# Redesigning a minibinder against an Hsp90 ATPase activator homologue

Our target is the Activator of Hsp90 ATPase homologue 1/2-like C-terminal domain-containing protein from Alphaproteobacteria.

Target sequence: MTSLLAVLAVGLAAVQEPAEVRAFEPQGFVTSVTVEIAAPVAEVFDAATGDVTGWWDHSFSENPAEMVIEPRFGGRFYERFEPGSDNGSLHARVIFVNAPNQLRLHGPLGLSGRAVDLVSSWQLEETAEGEATRFTVELHMAGEIDAELAGIVRNVWQHFIGARLKPYVEAGCHLAPEAPCSAFAG

Starting minibinder: MDEDERELREALRALLSYLRRSGLNDLELFFYLQFFQYAFQDILREVGKDLNKKDKKDGKKGSRSKVKRIAYRRFRRLIRKFLDRDRDRDR

Predicted complex (target, then binder):
Amino acid sequence: MTSLLAVLAVGLAAVQEPAEVRAFEPQGFVTSVTVEIAAPVAEVFDAATGDVTGWWDHSFSENPAEMVIEPRFGGRFYERFEPGSDNGSLHARVIFVNAPNQLRLHGPLGLSGRAVDLVSSWQLEETAEGEATRFTVELHMAGEIDAELAGIVRNVWQHFIGARLKPYVEAGCHLAPEAPCSAFAG
Amino acid sequence: MDEDERELREALRALLSYLRRSGLNDLELFFYLQFFQYAFQDILREVGKDLNKKDKKDGKKGSRSKVKRIAYRRFRRLIRKFLDRDRDRDR
């Protein structure tokens, strides 16, 4: 089914006015989202990194060939548009890893085309005597961004971990291809 | 076409017109528009939950048309608020 946004995107052409310098007032925001996931910390960390195409649904292309978060310092969070292609997006670099508890991403996180920089800090803590995880993402945002866009970014991260990652892991989608993946139903 | 749907279409056209003046390429625009798609999906879920809870209390069956109208109004307001704050920066 074609979404309303997909129909709207087909006809857009960008028009830029040359020759005039326009200023913007940079702003900064901090926010966080927290979700409880019924799985051990190491399992959640492994499911949330590496190949994330199973749960991450915000991309430059409709069907990215790769969407990967490399869980090592100096790694990448990137999207490859087509198999074997050099075409893609570098969403962020991984600037800190203390597996299975912490990971930090630094970069525009897909907000290319504006002068915006983000640090996304993940904290995974044991709960329920090791049977569950409190997953917190703290977002630090600076640049060509206002309070409304910052709030939208927060809502999208709530979507990623609360509406996507959580049901993906709790349904066991990360463990076997035959497990039901209700997170992507309908 | 009902009034709420018409007003939402007008807000979406204004959003597209605004984004056309940015330096975004077509792939970046698709990425940005997904922010608004997710916001709308969240609004639909919230309105649906609120009306189902109210319907159980009142003993009535929910109306899908009512959910749509309320969600359209909330989404339009979100878009207009976004556009109004950018207008303060243009000049």
């Amino acid at each position: 089914m074609t979404s309303l946004l997909a129909v709207l995107a087909v006809g857009l052409a960008a028009v830029q006015e040359p020759a005039e310098v326009r200023a913007f007032e940079p702003q900064g925001f901090v926010t966080s989202v927290t979700v409880e996931i019924a799985a051990p910390v190491a399992e959640v960390f492994d499911a949330a990194t590496g190949d994330v195409t199973g749960w991450w649904d915000h991309s430059f292309s409709e069907n990215p060939a790769e969407m990967v978060i490399e869980p090592r310092f100096g790694g990448r969070f990137y999207e490859r548009f087509e198999p074997g292609s050099d075409n893609g997006s570098l969403h962020a670099r991984v600037i800190f890893v203390n597996a299975p508890n912490q990971l930090r991403l630094h970069g525009p996180l897909g907000l290319s085309g504006r002068a915006v920089d983000l640090v996304s800090s993940w904290q995974l803590e044991e709960t329920a005597e090791g049977e569950a995880t409190r997953f917190t993402v703290e977002l630090h945002m600076a640049g060509e961004i206002d309070a409304e866009l910052a709030g939208i970014v927060r809502n999208v991260w709530q979507h990623f971990i609360g509406a996507r990652l959580k049901p993906y892991v709790e349904a066991g989608c990360h463990l076997a291809p035959e497990a039901p993946c209700s997170a992507f139903a309908g | 076409m009902d009034e709420d749907e018409r007003e939402l279409r007008e807000a979406l056209r204004a959003l597209l017109s605004y984004l056309r003046r940015s330096g975004l390429n077509d792939l970046e625009l698709f990425f940005y528009l997904q922010f608004f798609q997710y916001a709308f999906q969240d609004i639909l879920r919230e309105v649906g939950k609120d009306l189902n809870k109210k319907d159980k209390k009142d003993g009535k069956k929910g109306s899908r048309s009512k959910v749509k109208r309320i969600a359209y109004r909330r989404f339009r307001r979100l878009i207009r608020k976004f556009l109004d704050r950018d207008r303060d920066r243009d000049r």

Every structure and binding effect described here is a computed prediction, and none is an experimental measurement.

## Round 1

We begin with Tyr32Ile + Gln34Glu, which comes out behind the starting design in the prediction. These substitutions remove an aromatic ring and add a negative charge on the binder's second helix. Neither design can be placed reliably on the target, so contacts offer no explanation. The starting design remains the parent, the best so far, on which we build.

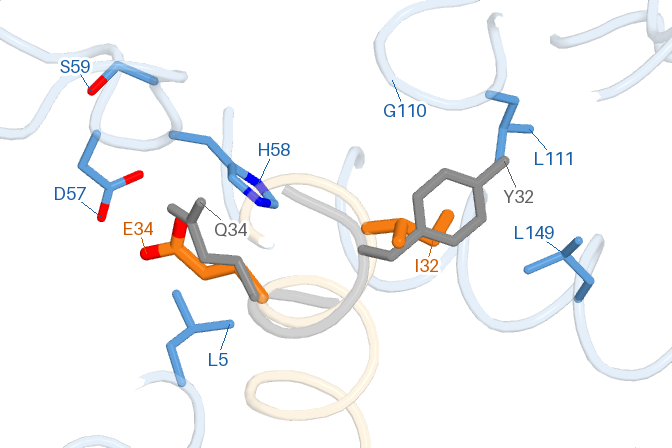
Tyr32Ile + Gln34Glu, with old side chains in gray, new ones in orange, and target residues including His58 and Leu111 in blue. Only one of the repeated predictions is pictured each time, with dashes for its possible hydrogen bonds; the text goes by what most predictions agree on, which may be fewer bonds.

## Round 2

Leu27Arg + Arg45Tyr, also on helix 2, is predicted to stabilize the complex, and now a credible pose appears. Binder Arg27 lies against target Phe60 and Phe81, hydrogen-bonds to the Phe60 backbone and Ser61, and forms a salt bridge with Glu82. Arginine's long stem and charged tip seem suited to these loops. Binder Tyr45 has no steady partner, though either substitution could contribute. We carry both forward.

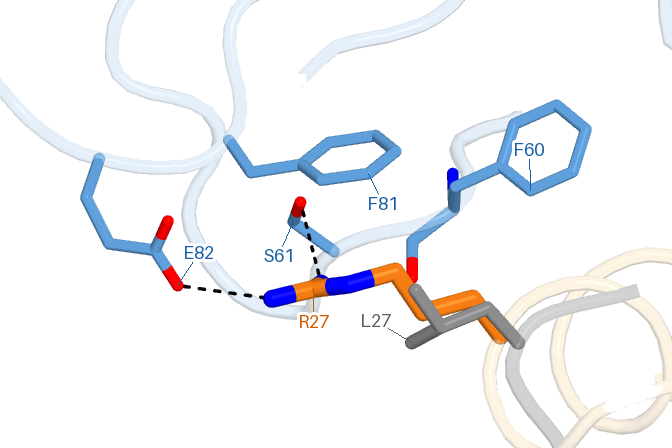
Leu27Arg beside target Phe60, Ser61, Phe81 and Glu82.

## Round 3

With Tyr38Asn + Asp42Gly, the design comes out ahead in the prediction. Binder Asn38 keeps the tyrosine's hydrogen bond to the target's Asp57 backbone, gives up packing on His58, and adds bonds to the Asp57 and His159 side chains. Binder position 42 only grazes the target, before and after.

The pose also shifts, bringing binder Phe31 against target Leu111 and binder Tyr32 against target Ser112, while some other contacts lapse. Smaller side chains may let helix 2 settle better. This is our new parent.

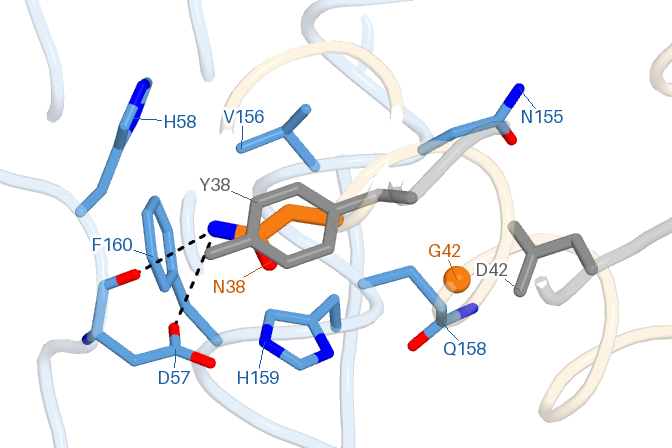
Tyr38Asn + Asp42Gly with target Asp57, Asn155, Val156 and His159.

## Round 4

Next, Arg27Ile + Phe36Tyr is predicted to destabilize the complex greatly, leaving no dependable pose. Isoleucine cannot supply arginine's hydrogen bonds to target Phe60 and Ser61, while tyrosine adds a hydroxyl to a ring that rested on target Ile152. Either could be costly, and we keep neither.

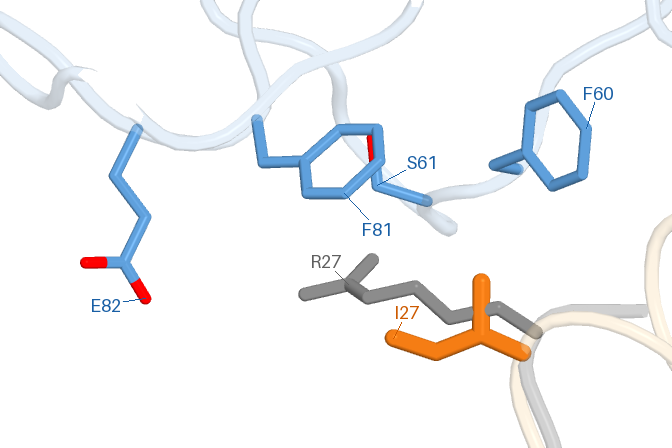
Arg27Ile near target Phe60, Ser61, Phe81 and Glu82.

## Round 5

Phe35Ile + Ala39Gly falls far behind in the prediction. In the parent, Phe35 reaches from the middle of helix 2 to target His58 and a hydrophobic patch of Leu111, Leu149, Ile152, Val153 and Val156. Isoleucine retains only His58. Its branched shape may fit poorly, and glycine may loosen the helix. The parent stands.

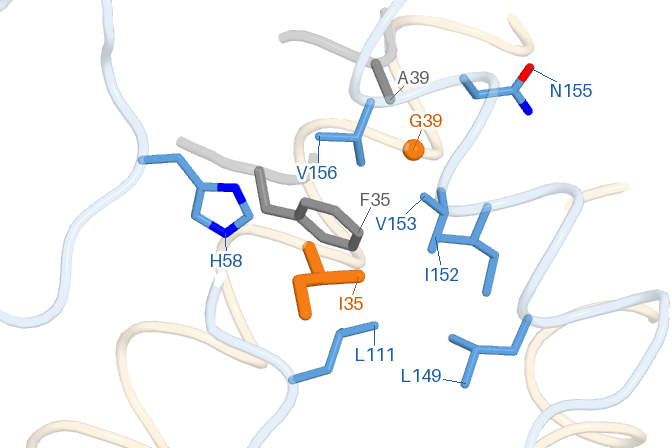
Phe35Ile + Ala39Gly among target His58, Leu111, Leu149, Ile152 and Val156.

## Round 6

Asn38Leu, on its own, is predicted to destabilize the complex. Leucine packs more widely, adding target His58 and Phe160, but loses the hydrogen bonds to Asp57 and His159. Binder Glu46 also loses its salt bridge to target Arg154. Extra packing apparently cannot replace polar bonding here, so asparagine stays.

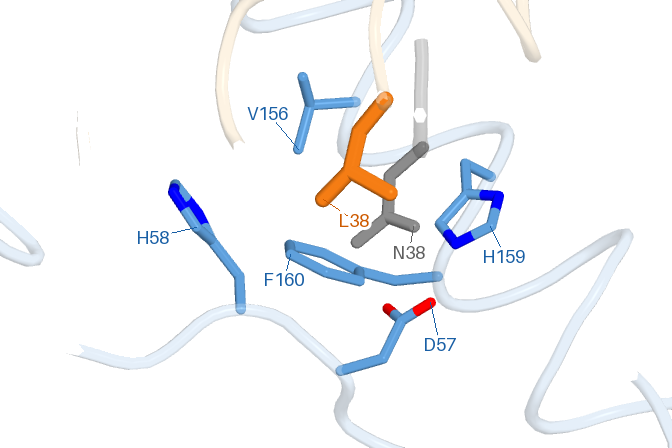
Asn38Leu with target Asp57, His58, His159 and Phe160.

## Round 7

Now take Tyr32His + Tyr45Lys: it comes out far behind in the prediction, with an uncertain pose. The parent's Tyr32 packs against target Leu111 and Ser112 and bonds to the latter's backbone, while its Tyr45 by now rests on target Gln158 and Gly162. Histidine may lack the reach, and lysine the flat surface. Both tyrosines remain.

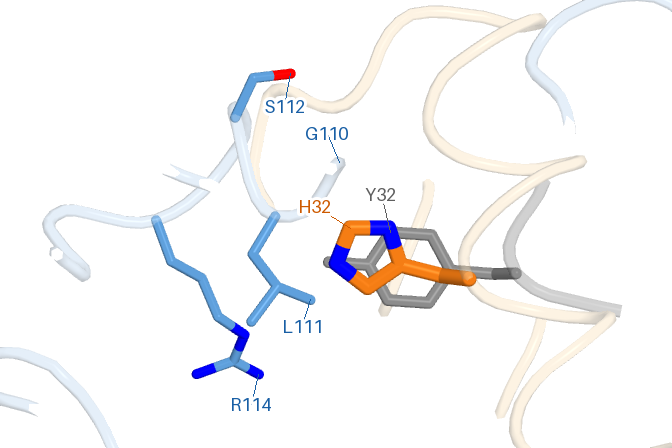
Tyr32His alongside target Gly110, Leu111, Ser112 and Arg114.

## Round 8

Arg27His + Leu78Ile is predicted to destabilize the complex severely, and we drop it. Without a trustworthy pose, we can only infer that histidine is too short to bridge target Phe60, Ser61 and Phe81. The other substitution reshapes a side chain on binder helix 3 that touched target Ile152, and may also matter.

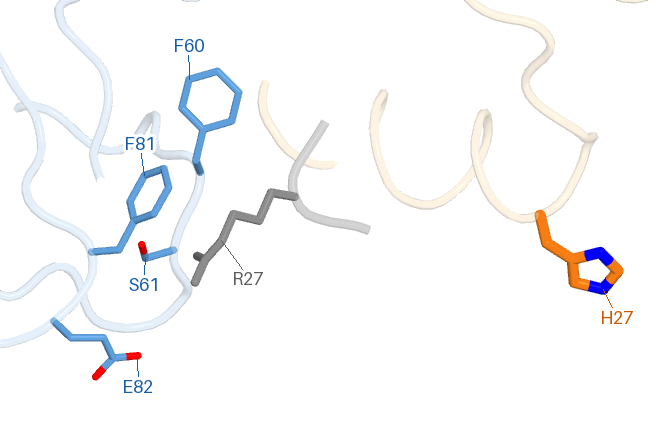
Arg27His, laid onto the parent's pose, with target Phe60, Ser61, Phe81 and Glu82.

## Round 9

The single substitution Gly42Asn comes out behind in the prediction. Asparagine merely brushes target Asn155, but the pose moves: binder Phe31 and Tyr32 lose their hydrogen bonds to target His58 and Ser112, respectively. So a position with little contact of its own may still govern how the helix sits. We keep glycine.

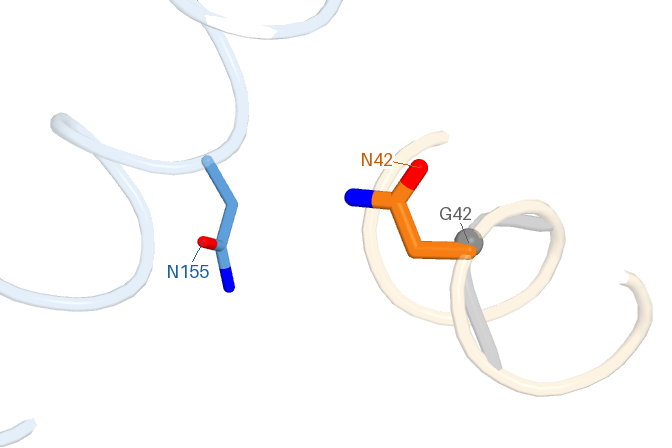
Gly42Asn near target Asn155, with the parent laid onto the new pose.

## Round 10

Phe31Leu + Phe82Tyr is predicted to destabilize the complex. Binder Leu31 keeps much of the ring's packing but loses target Leu111 and the backbone hydrogen bond to His58. On binder helix 3, Tyr82 trades packing on target Ile152 for a hydrogen bond to Arg114. Reduced hydrophobic coverage is a plausible cause, and the parent is unchanged.

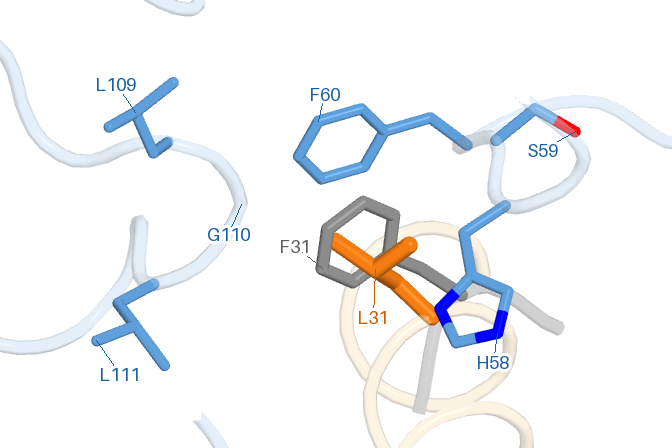
Phe31Leu among target His58, Phe60, Gly110 and Leu111.

## Round 11

Glu28Gly + Gln34Phe lands far behind in the prediction, without a reliable placement. The parent's Glu28 touches target Ser112, and its Gln34 lies on target His58 while bonding to the Ser59 backbone. Phenylalanine's side chain cannot make that bond, and glycine may weaken helix 2. We discard both.

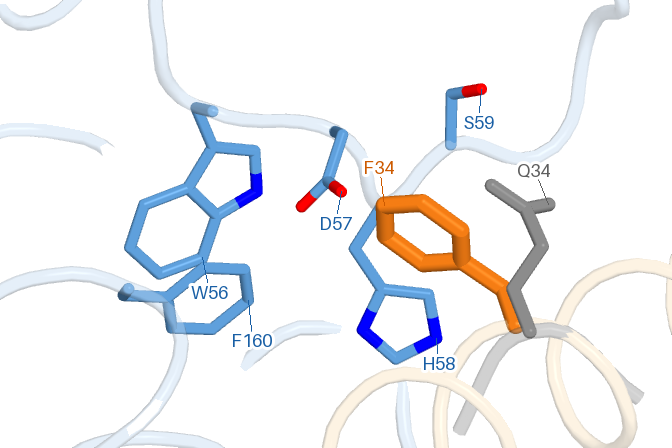
Gln34Phe, laid onto the parent's pose, with target Trp56, His58 and Ser59.

## Round 12

Glu28Asn + Phe35Val is predicted to destabilize the complex sharply, and no clear pose emerges. Short, branched valine probably cannot span from target His58 to Leu149 and Ile152. Asparagine also alters the side chain that met target Ser112, so we cannot separate the effects. Neither goes forward.

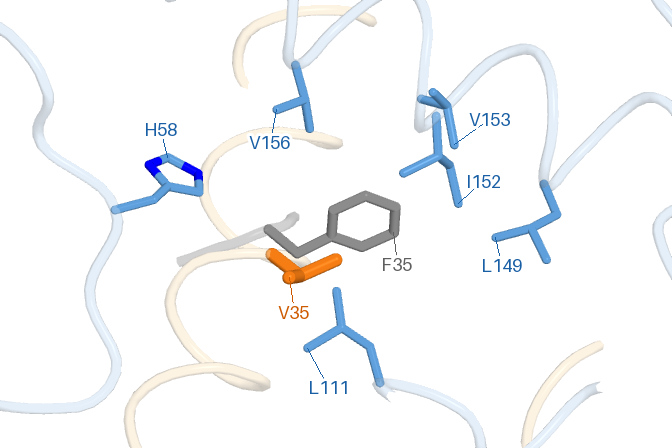
Phe35Val with target His58, Leu111, Leu149 and Ile152.

## Round 13

Phe30Met + Phe35Tyr leaves the design far behind in the prediction, its pose unresolved. Methionine replaces a ring that lay along the target loop from Ser59 to Glu62. Tyrosine may push a hydroxyl into the hydrophobic patch, where it would be costly to bury. We stay with the parent.

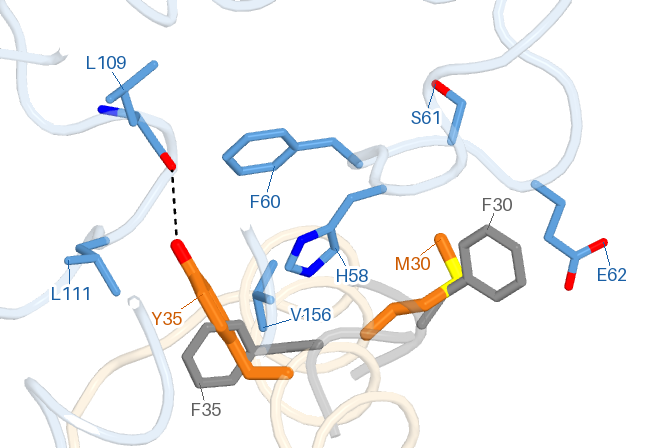
Phe30Met + Phe35Tyr with target His58, Phe60, Glu62, Leu111 and Val156.

## Round 14

Together, Arg27Phe + Ala39Arg are predicted to destabilize the complex greatly, and are set aside. There is no convincing pose to inspect. Phenylalanine forfeits arginine's hydrogen bonds to target Phe60 and Ser61, while binder Arg39 may crowd target Ile152, Asn155 and Val156, which alanine just skimmed.

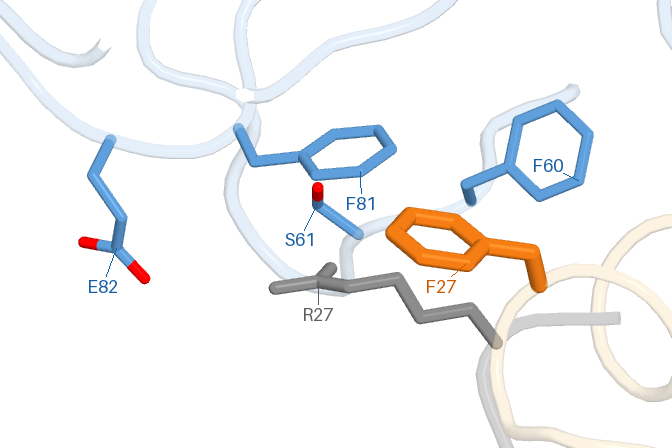
Arg27Phe, laid onto the parent's pose, beside target Phe60, Ser61, Phe81 and Glu82.

## Round 15

Asn38Trp comes out far behind in the prediction, and the binder no longer has a well-defined pose. This time one substitution is responsible. Tryptophan is probably too bulky for the spot where asparagine bonds to target Asp57 and His159. Asparagine stays.

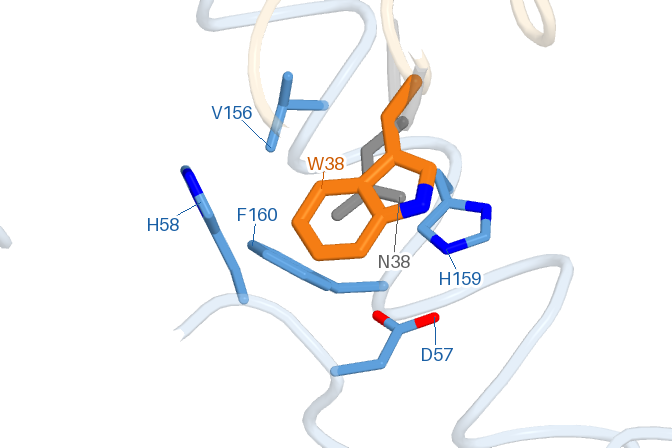
Asn38Trp with target Asp57, His58, Val156 and His159.

## Round 16

Arg13Ala + Phe35Met is predicted to stabilize the complex, and becomes the parent. Binder Met35 holds target His58, Leu149 and Ile152 but gives up Leu111, Val153 and Val156. Position 13, on binder helix 1, has no lasting target contact either way.

Notice that the contacts don't explain the gain. Flexible, unbranched methionine might fit more comfortably, or alanine might help the binder's fold.

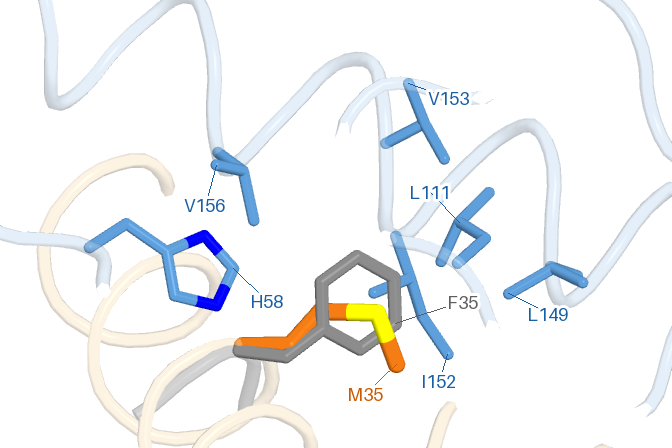
Phe35Met among target His58, Leu111, Leu149 and Ile152.

## Round 17

Phe31Thr + Tyr45His comes out far behind in the prediction. Threonine adds hydrogen bonds to target His58 and Ser59 but stops packing against them and Leu111. Histidine loses the tyrosine's contacts with target Val35, Gln158 and Gly162, and binder Arg27 lets go of target Ser61 and Glu82. The new bonds apparently do not cover these losses, so we keep the parent.

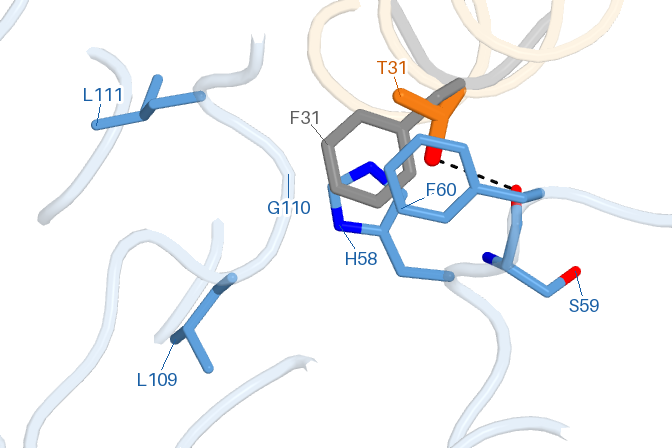
Phe31Thr beside target His58, Ser59, Phe60 and Leu111.

## Round 18

Leu78Gln, on helix 3, is predicted to stabilize the complex. Glutamine preserves the packing on target Ile152 and adds a hydrogen bond to Asn155, suggesting that it suits the polar edge of the hydrophobic patch. Elsewhere, binder Arg27 regains its bond to the target's Phe60 backbone. We keep this substitution.

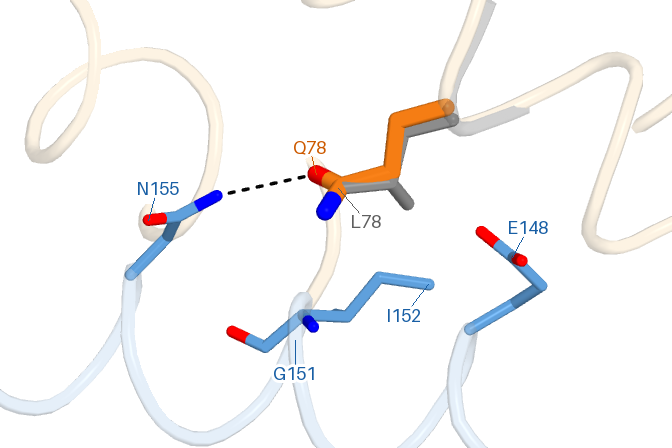
Leu78Gln with target Glu148, Gly151, Ile152 and Asn155.

## What this target wants

The best design comes from round 18 and is far ahead of the start in the prediction, with a confidently modelled interface. It carries Arg13Ala + Leu27Arg + Phe35Met + Tyr38Asn + Asp42Gly + Arg45Tyr + Leu78Gln.

Final sequence: MDEDERELREALAALLSYLRRSGLNDRELFFYLQMFQNAFQGILYEVGKDLNKKDKKDGKKGSRSKVKRIAYRRFRRQIRKFLDRDRDRDR

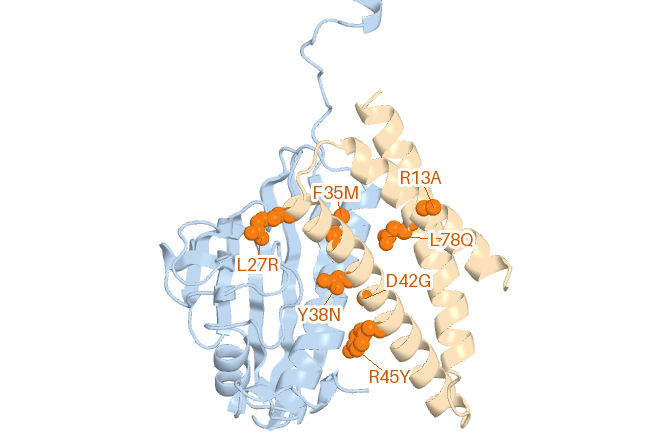
The final complex, with the target in pale blue, the binder in pale orange, and side chains that differ from the start as orange spheres.

The predictions favor a binder whose second helix carries most of the interface. Single substitutions give the clearest lessons: a compact hydrogen-bonding asparagine at binder position 38, facing target Asp57 and His159; glycine at binder position 42; and glutamine at 78 on helix 3, meeting both Ile152 and Asn155 of the target.

Paired substitutions make the rest less certain. Against the target's loops, the predictions favor a long, positive arginine at binder position 27, aromatic rings at 30, 31 and 32, and a polar glutamine at 34. Against its helical surface, they favor flexible, hydrophobic methionine at binder position 35, tyrosine at 45, and phenylalanines at 36 and 82.

They disfavor replacing the binder's Arg27, shrinking its interface rings, putting branched or hydroxyl-bearing side chains at 35, and putting leucine or tryptophan at 38. Throughout, a suitable shape and chemistry appear to matter more than simply adding contacts.